# Editing a minibinder against a Bosea peptidase S24-like protein

The target is a peptidase S24-like family protein from Bosea.

Target sequence: MHLSPVFMGPIVMLPLYRKPVCAGFPSPADDHLDSPIDLARTLIRNPPATFIMRVAGDSAIDVGIFDGSLVTVDRSLMPRDGDAVVVDVNGERSVKVFKLSGGRSSLAFGNRRYPAYEPGPDAEIEIFGVITNAVRRFRP

Starting binder: SSDIDPFPRDDPDAGLEFLKENRDKGIRIKLKDGDTIEIFSSPENLLEVLMQIDFDKAEVSLVKKN

Predicted complex (target, then binder):
Amino acid sequence: MHLSPVFMGPIVMLPLYRKPVCAGFPSPADDHLDSPIDLARTLIRNPPATFIMRVAGDSAIDVGIFDGSLVTVDRSLMPRDGDAVVVDVNGERSVKVFKLSGGRSSLAFGNRRYPAYEPGPDAEIEIFGVITNAVRRFRP
Amino acid sequence: SSDIDPFPRDDPDAGLEFLKENRDKGIRIKLKDGDTIEIFSSPENLLEVLMQIDFDKAEVSLVKKN
């Protein structure tokens, strides 16, 4: 798992699909214009504290994070119950769900097919940051 | 998955409430090249994305997590 800092470069607009026009008049050239969006500037609220990471594996699919997902990780946020987080456990980086109940915090897999997460009593745990977005792209 | 049409585009407060009622879902957007993207984020971030989209012309839907 590799973390990359976010660098806010030039605006990069994503061209969206346009539905066909059903009217019988000619399609002007502007009917073929993209309907672009700038996802990076929209989704990243705190660029100086935010890192981008590509996720491998399936341990967080119940929170919308899949194999090959691109996630944004904000190091300025305090985790809340149910947040997906990037953690280091004994020097190994992974995605977990932060749980907070009765003033006690714990970590869980974000996949109900996994067993309870038990890192052991001597594990060294450090939360790197809170996952704020998960994005993936599909070919049809 | 269901379309998000009609999304209350002219009423951001209603749009946010709709997204909060669908907190277990993300959005799927069709791109010009035929690929799709799926975004899972907060209701506030999703609202800001959706406010940039012309629903009469674009294909957008809700998508469940797993």

All structures and binding outcomes here come from prediction, and none has been measured.

## The second strand and the loop at target Lys19

Step 1 changes Glu38 to Pro and Phe40 to Asn in the binder's second strand. Glu38 makes a backbone hydrogen bond and a salt bridge with target Arg136, while Phe40 pairs with the backbone of target Ala134 and rests on target Gly64 and Phe66. Predicted binding is greatly diminished, and the starting design stays. No reliable complex emerges, plausibly in part because proline lacks the amide hydrogen used in strand pairing.

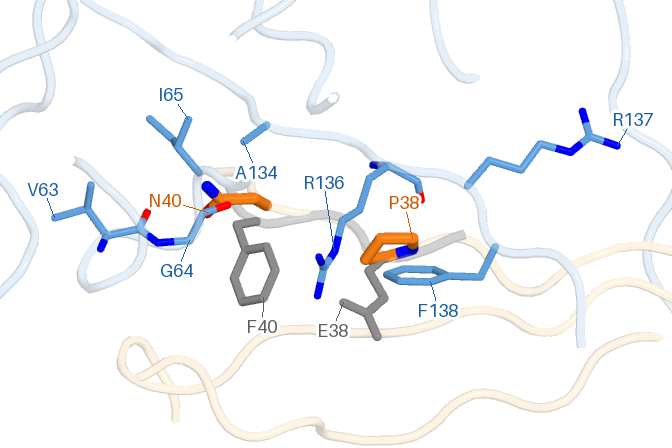
Glu38 to Pro and Phe40 to Asn, overlaid on the earlier pose near target Ala134 and Arg136, with old side chains gray, new ones orange and target residues blue. These views use one predicted model apiece and draw its polar contacts as dashes; some don't hold up in repeat predictions, and the text doesn't count them.

Step 2 changes three loop residues: Ser41 to Gly, Lys57 to Met and Asn66 to Ser. Ser41 hydrogen-bonds to target Thr132 and Asn133, Lys57 pairs with the backbone of target Lys19, and Asn66 bonds to target Asp62. With these edits, the complex is expected to form far less readily. The binder finds no definite placement, perhaps partly for want of the Ser41 hydroxyl.

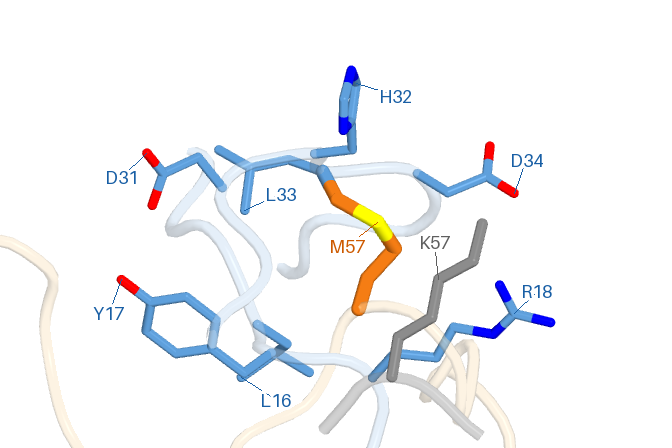
Lys57 to Met, with target Tyr17, Arg18 and Asp34.

Step 3 changes Leu31 to Thr and Lys57 to Glu. Leu31, in the first strand, grazes target Pro15 through Tyr17 and Arg137; Lys57 sits near the like charge of target Arg18. When the pair is modeled, the complex is destabilized. Its geometry is uncertain, and any benefit of reversing the charge is not enough to carry the pair.

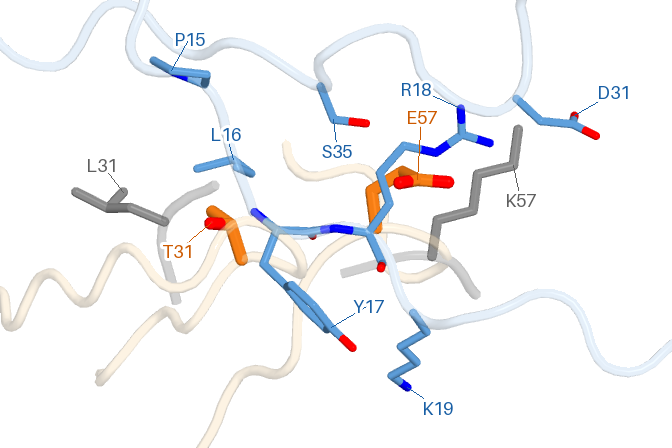
Leu31 to Thr and Lys57 to Glu, overlaid on the earlier pose near target Pro15 through Lys19.

Step 4 changes Asp35 to Phe and Lys57 to Trp. Asp35, in the second strand, forms a salt bridge with target Arg137, and Lys57 adjoins target Lys19. The model expects binding to fall sharply. It offers no dependable arrangement, but phenylalanine cannot keep the salt bridge, which may contribute.

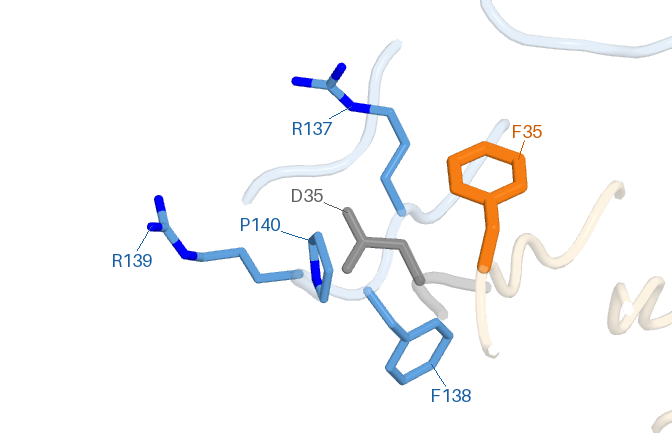
Asp35 to Phe, with target Arg137 through Pro140.

Step 5 changes Gly34 to Phe, Lys57 to Trp and Ala58 to Asp. Gly34 lightly touches target Pro140, and the other two bond through their backbones to target Lys19. Predicted engagement fades markedly. No clear binding mode remains; bulky rings may fit poorly at these positions, though the three effects cannot be separated.

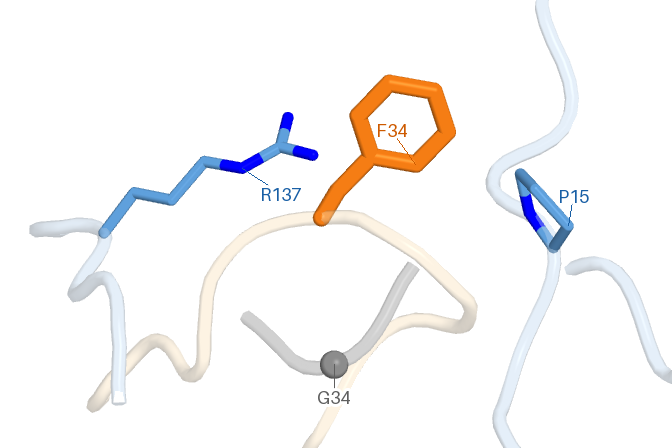
Gly34 to Phe, overlaid on the earlier pose near target Pro15 and Arg137.

Step 6 changes Lys57, beside target Arg18, to Ile, and Glu59 to Arg. Glu59 lies in the third strand against target Tyr17 and Lys19. The pair is predicted to reduce affinity. The new contacts are unresolved, but arginine would bring positive charge to an already positive patch.

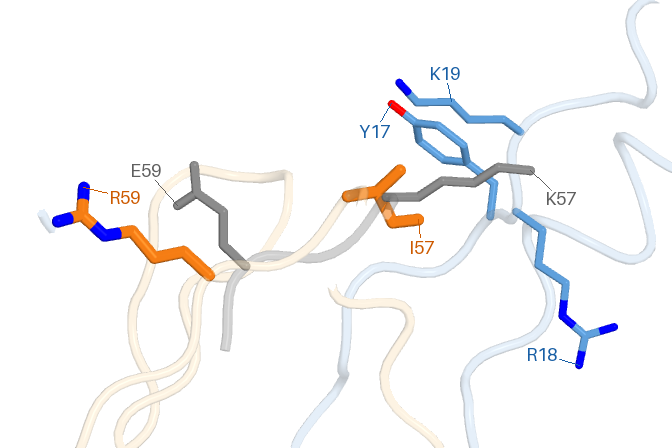
Lys57 to Ile and Glu59 to Arg, with target Tyr17, Arg18 and Lys19.

## The hydrophobic patch around target Leu39

Step 7 examines binder Ile37 to Val with Lys57 to Glu. The isoleucine extends from the second strand onto target Leu39 and Arg137, while the lysine pairs with target Lys19. Computed binding is diminished. Val37 now meets target Val12, Glu57 meets target Pro15, and binder Gln52 loses its hydrogen bond to target Thr42. Such scattered changes suggest that the whole binder shifts.

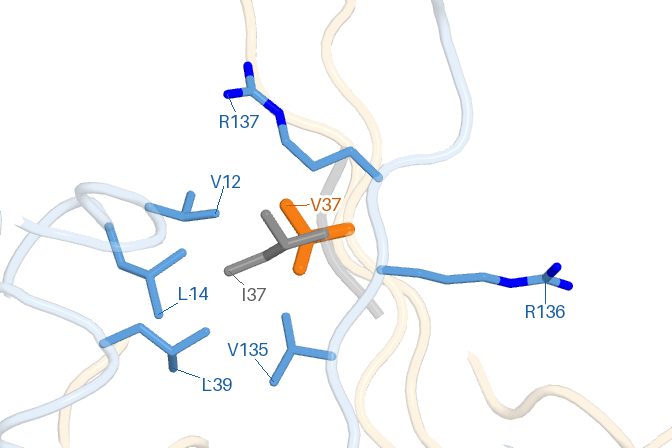
Binder Ile37 to Val, with target Val12, Leu39 and Arg137.

Step 8 changes Ile39 to Thr, Lys57 to Ile and Lys65 to Thr. Ile39 nestles against target Leu39, Leu43 and Val135, Lys57 adjoins target Lys19, and Lys65 lies along target Asp62 through Gly64. The complex is predicted to form much less readily. No trustworthy structure results, and a small polar threonine probably suits the hydrophobic patch poorly.

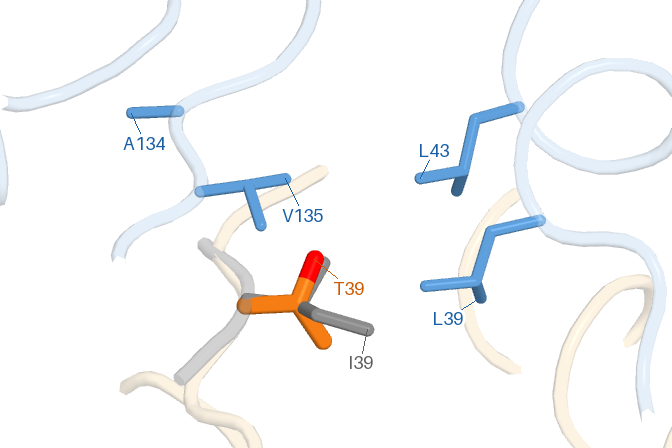
Ile39 to Thr, overlaid on the earlier pose near target Leu39, Leu43 and Val135.

## The strands and the target's C-terminal segment

Step 9, still working from the starting design, changes Lys30 to Phe, Thr36 to Ala and Ala58 to Asn. The old residues make backbone hydrogen bonds with target Tyr17, Phe138 and Lys19, respectively. In the model the complex is stabilized, and this variant becomes the best design so far.

Phe30 trades target Tyr17 for contact with target Pro140. Ala36 keeps its backbone bond and fits against target Phe138 and Pro140, while Asn58 bonds to the backbone of target Asp34. Binder Arg28 also reaches target Phe138. Better nonpolar packing around the target's tail may explain the gain, but no single edit can be credited. All three carry forward.

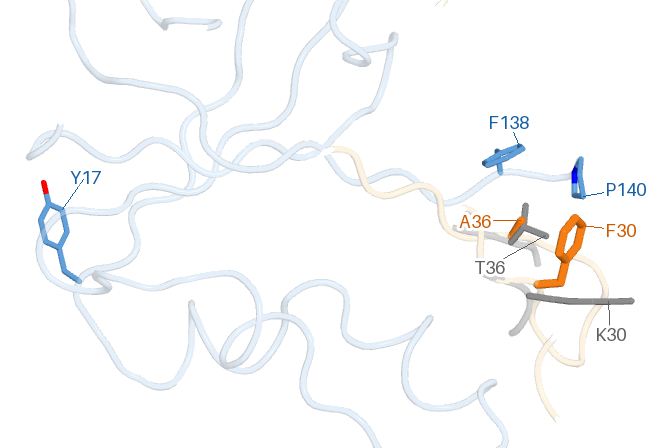
Thr36 to Ala and Lys30 to Phe, with target Tyr17, Phe138 and Pro140.

Step 10 changes Leu31 to Lys, Lys32 to Val and Phe40 to Ala. Leu31 now touches target Ala29, His32, Leu33 and Arg137, Lys32 forms a salt bridge with target Asp34, and Phe40 covers target Gly64. The model expects binding to fall steeply against the best design so far. The binder cannot be placed reliably, possibly because two hydrophobic side chains and a charge pair go at once.

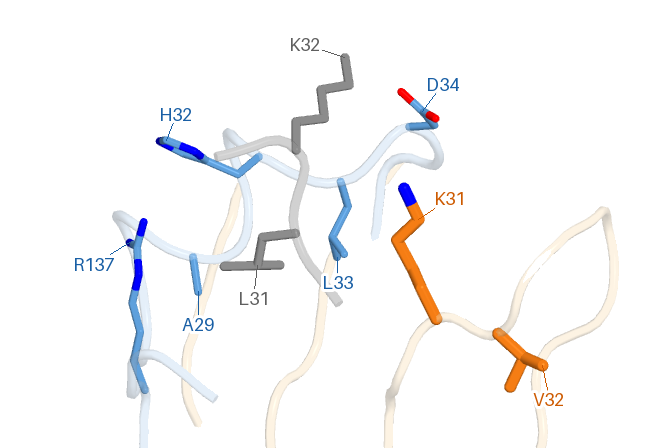
Leu31 to Lys and Lys32 to Val, overlaid on the earlier pose near target His32, Asp34 and Arg137.

Step 11 changes Asp33 to Trp and Gln52 to His. Asp33, in the turn between the strands, bonds to target His32 and pairs with the charge of target Arg137. Gln52, in the second helix, touches target Ile37 and bonds to target Thr42. Modeled engagement fades severely. No firm pose emerges, and the loss of these polar partnerships is a plausible cause.

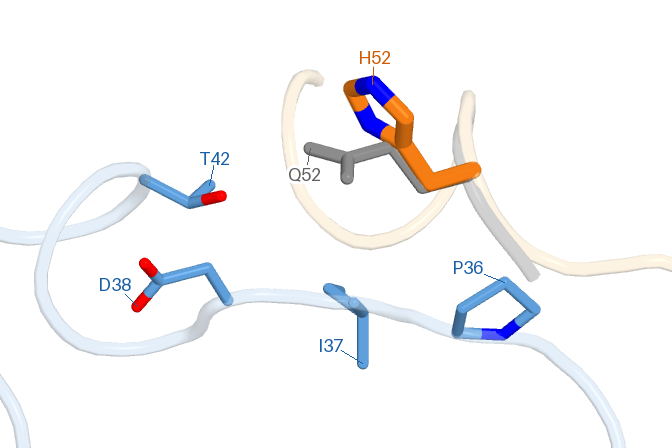
Gln52 to His, overlaid on the earlier pose near target Ile37 and Thr42.

Step 12 changes Ile29 to Ser and Phe30 to Leu in the first strand. Ile29 only brushes target Leu33, and Phe30 rests on target Pro140. The predicted effect is a large loss of affinity, with no settled binding mode. These modest contacts hardly explain its size; Ile29 may also support the binder's own fold.

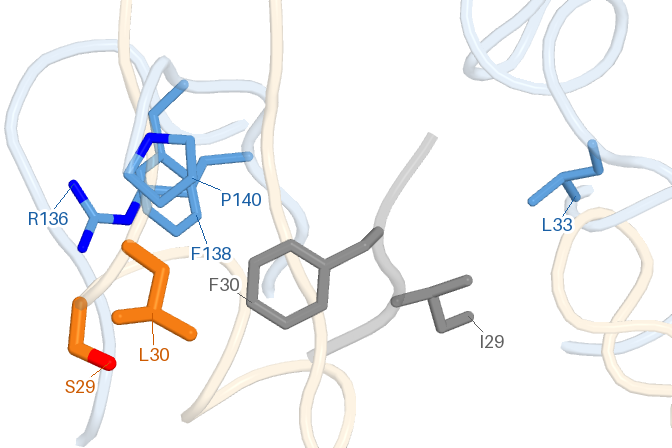
Phe30 to Leu and Ile29 to Ser, overlaid on the earlier pose near target Leu33 and Pro140.

Step 13 examines Glu38 to Ala with Phe40 to Val. Glu38 lies against target Arg136 and Phe138, and Phe40 against target Gly64. Predicted binding is strongly diminished, and the docking becomes uncertain. Both replacements can still make backbone hydrogen bonds, which suggests that this strand depends on its side chains too.

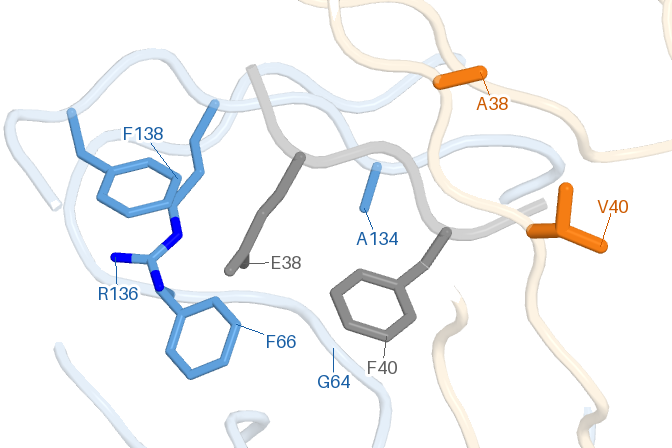
Glu38 to Ala and Phe40 to Val, overlaid on the earlier pose near target Gly64, Arg136 and Phe138.

Step 14 changes Asp35 to Tyr and Glu38 to Met. The two acids form salt bridges with target Arg137 and Arg136, respectively. The edited binder is expected to form its complex far less readily. Its contacts are undetermined, but the result fits a need for negative charge opposite these arginines.

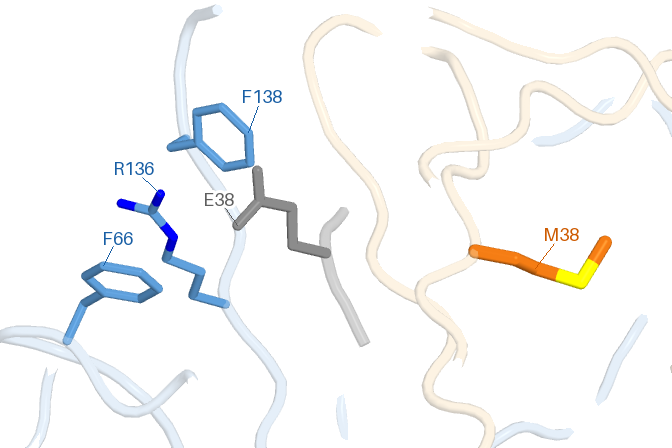
Glu38 to Met, overlaid on the earlier pose near target Phe66, Arg136 and Phe138.

Step 15 changes Lys32 to Leu, Gly34 to Ile and Phe40 to Val. Lys32 engages target His32 and Asp34, Gly34 skims target Pro140, and Phe40 covers target Gly64. The modeled complex is heavily destabilized and has no reliable geometry. A lost salt bridge, a strained turn and a missing ring could each contribute.

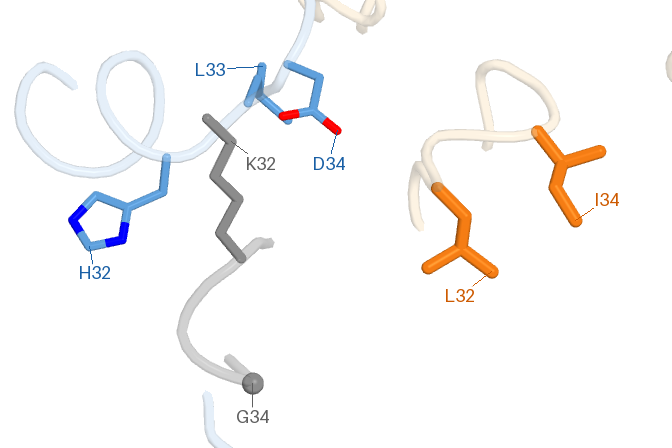
Lys32 to Leu and Gly34 to Ile, overlaid on the earlier pose near target His32 through Asp34.

## The helix facing target Arg45

Step 16 changes Glu48 to Met and Asp54 to Leu. Glu48, in the second helix, forms a salt bridge with target Arg45, while Asp54, in the following loop, scarcely reaches target Ser35. The model expects binding to drop sharply. It gives no clear placement, and removing the charge opposite the arginine is one likely cost.

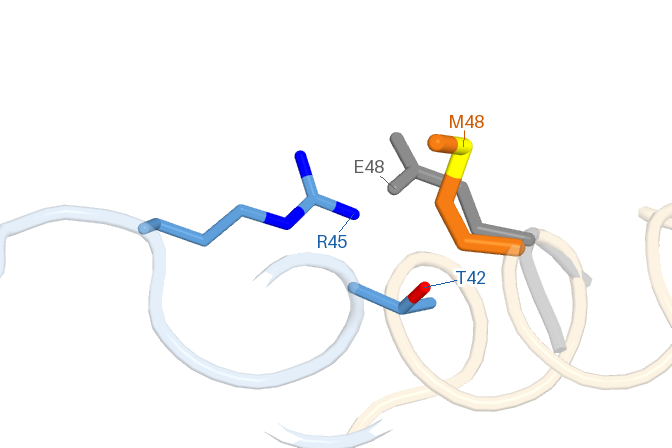
Glu48 to Met, overlaid on the earlier pose near target Thr42 and Arg45.

Step 17 changes Glu44 to Gln and Glu48 to Asp. Both helix residues engage target Arg45, Glu44 through its backbone and Glu48 through its charge. Predicted engagement intensifies, and both edits join the best design so far.

Asp48 keeps the salt bridge, while Gln44 only grazes the arginine. Farther away, binder Leu31 and Lys32 give up contacts with target His32, and binder Phe30 and Lys32 pair with the backbones of target Tyr17 and Pro15. The shorter acid may permit a better seating of the first strand, though neither edit is tested alone.

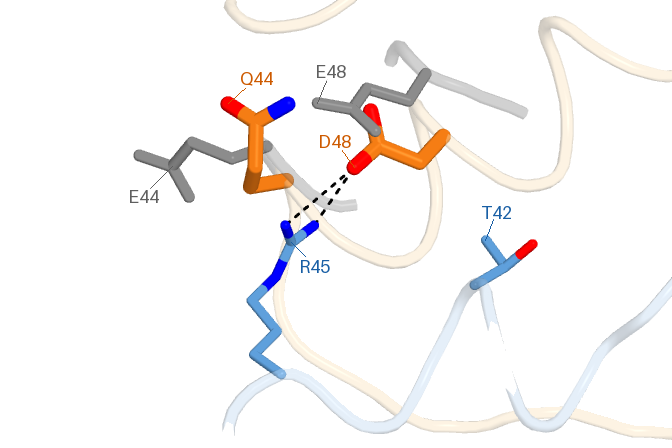
Glu48 to Asp and Glu44 to Gln, with target Thr42 and Arg45.

## The flanks of the interface

Step 18 changes Phe40 to Tyr, Asn58 to Gln and Lys65 to Glu. Phe40 contacts target Gly64 and Ala134, Asn58 now touches target Leu16 and bonds to the backbone of target Tyr17, and Lys65 leans on target Val63. The combination is predicted to reduce affinity greatly.

Tyr40 keeps the old contacts and adds target Phe66, but Gln58 loses the hydrogen bond and Glu65 has no lasting partner. The damage may therefore lie in the loops, with Glu65 perhaps repelled by target Asp62.

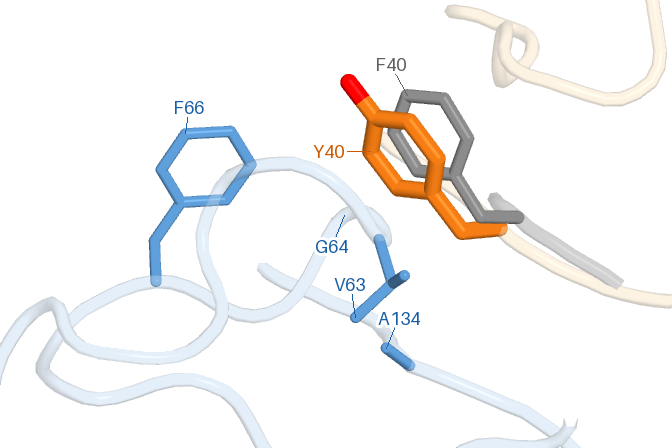
Phe40 to Tyr, with target Gly64, Phe66 and Ala134.

Step 19 examines Leu31 to Ala with Lys57 to Glu. Leu31 rests on target Arg137, and Lys57 pairs with the backbone of target Lys19. Computed binding is greatly diminished. Neither new residue holds a steady contact, binder Phe30 loses its bond to target Tyr17, and binder Asp35 no longer packs against target Arg137 and Phe138. As in step 3, the leucine may be needed to brace the strands, although both variants also contain Glu57.

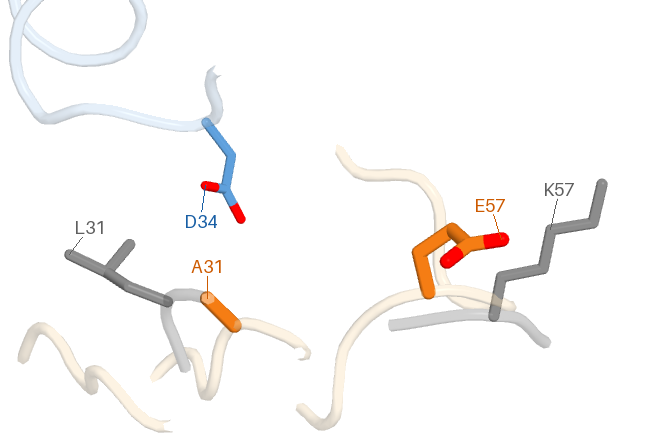
Lys57 to Glu and Leu31 to Ala, with target Asp34 and the old binder overlaid on the new pose.

## What the target asks of a binder

The best design overall comes from step 17. It carries Lys30 to Phe, Thr36 to Ala, Glu44 to Gln, Glu48 to Asp and Ala58 to Asn. Its interface is confidently modeled, and its predicted binding is far better than that of the starting design.

Final binder: SSDIDPFPRDDPDAGLEFLKENRDKGIRIFLKDGDAIEIFSSPQNLLDVLMQIDFDKNEVSLVKKN

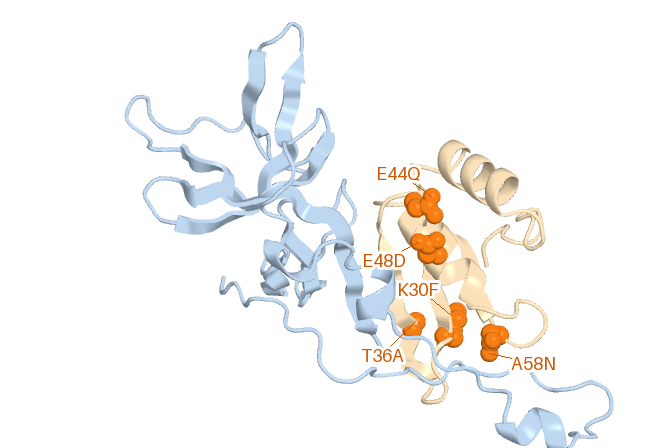
The final complex, with the target pale blue, the binder pale orange and side chains that differ from the start as orange spheres.

The predictions favor a binder strand whose positions 36, 38 and 40 pair with the backbones of target Phe138, Arg136 and Ala134. Acids at binder positions 33, 35 and 38 meet the arginines along that segment, and Asp48 meets target Arg45. Binder Ile37, Ile39 and Val49 cover the hydrophobic patch around target Leu39, Phe40 covers target Gly64, and Leu31 lies on target Arg137. Aromatic Phe30 and small Ala36 fit against target Pro140. Around this core, binder Ser41, Asn45, Gln52 and Asn58 supply hydrogen bonds, and Lys32 pairs with target Asp34.

The predictions disfavor variants that put proline in the pairing strand, strip the salt-bridging acids, shrink the hydrophobic side chains or add bulk at binder Gly34. Every variant replacing binder Lys57 also fares worse, despite the nearby target Arg18. Because every step combines edits, these preferences are inferences from combinations and remain unproven for any single position.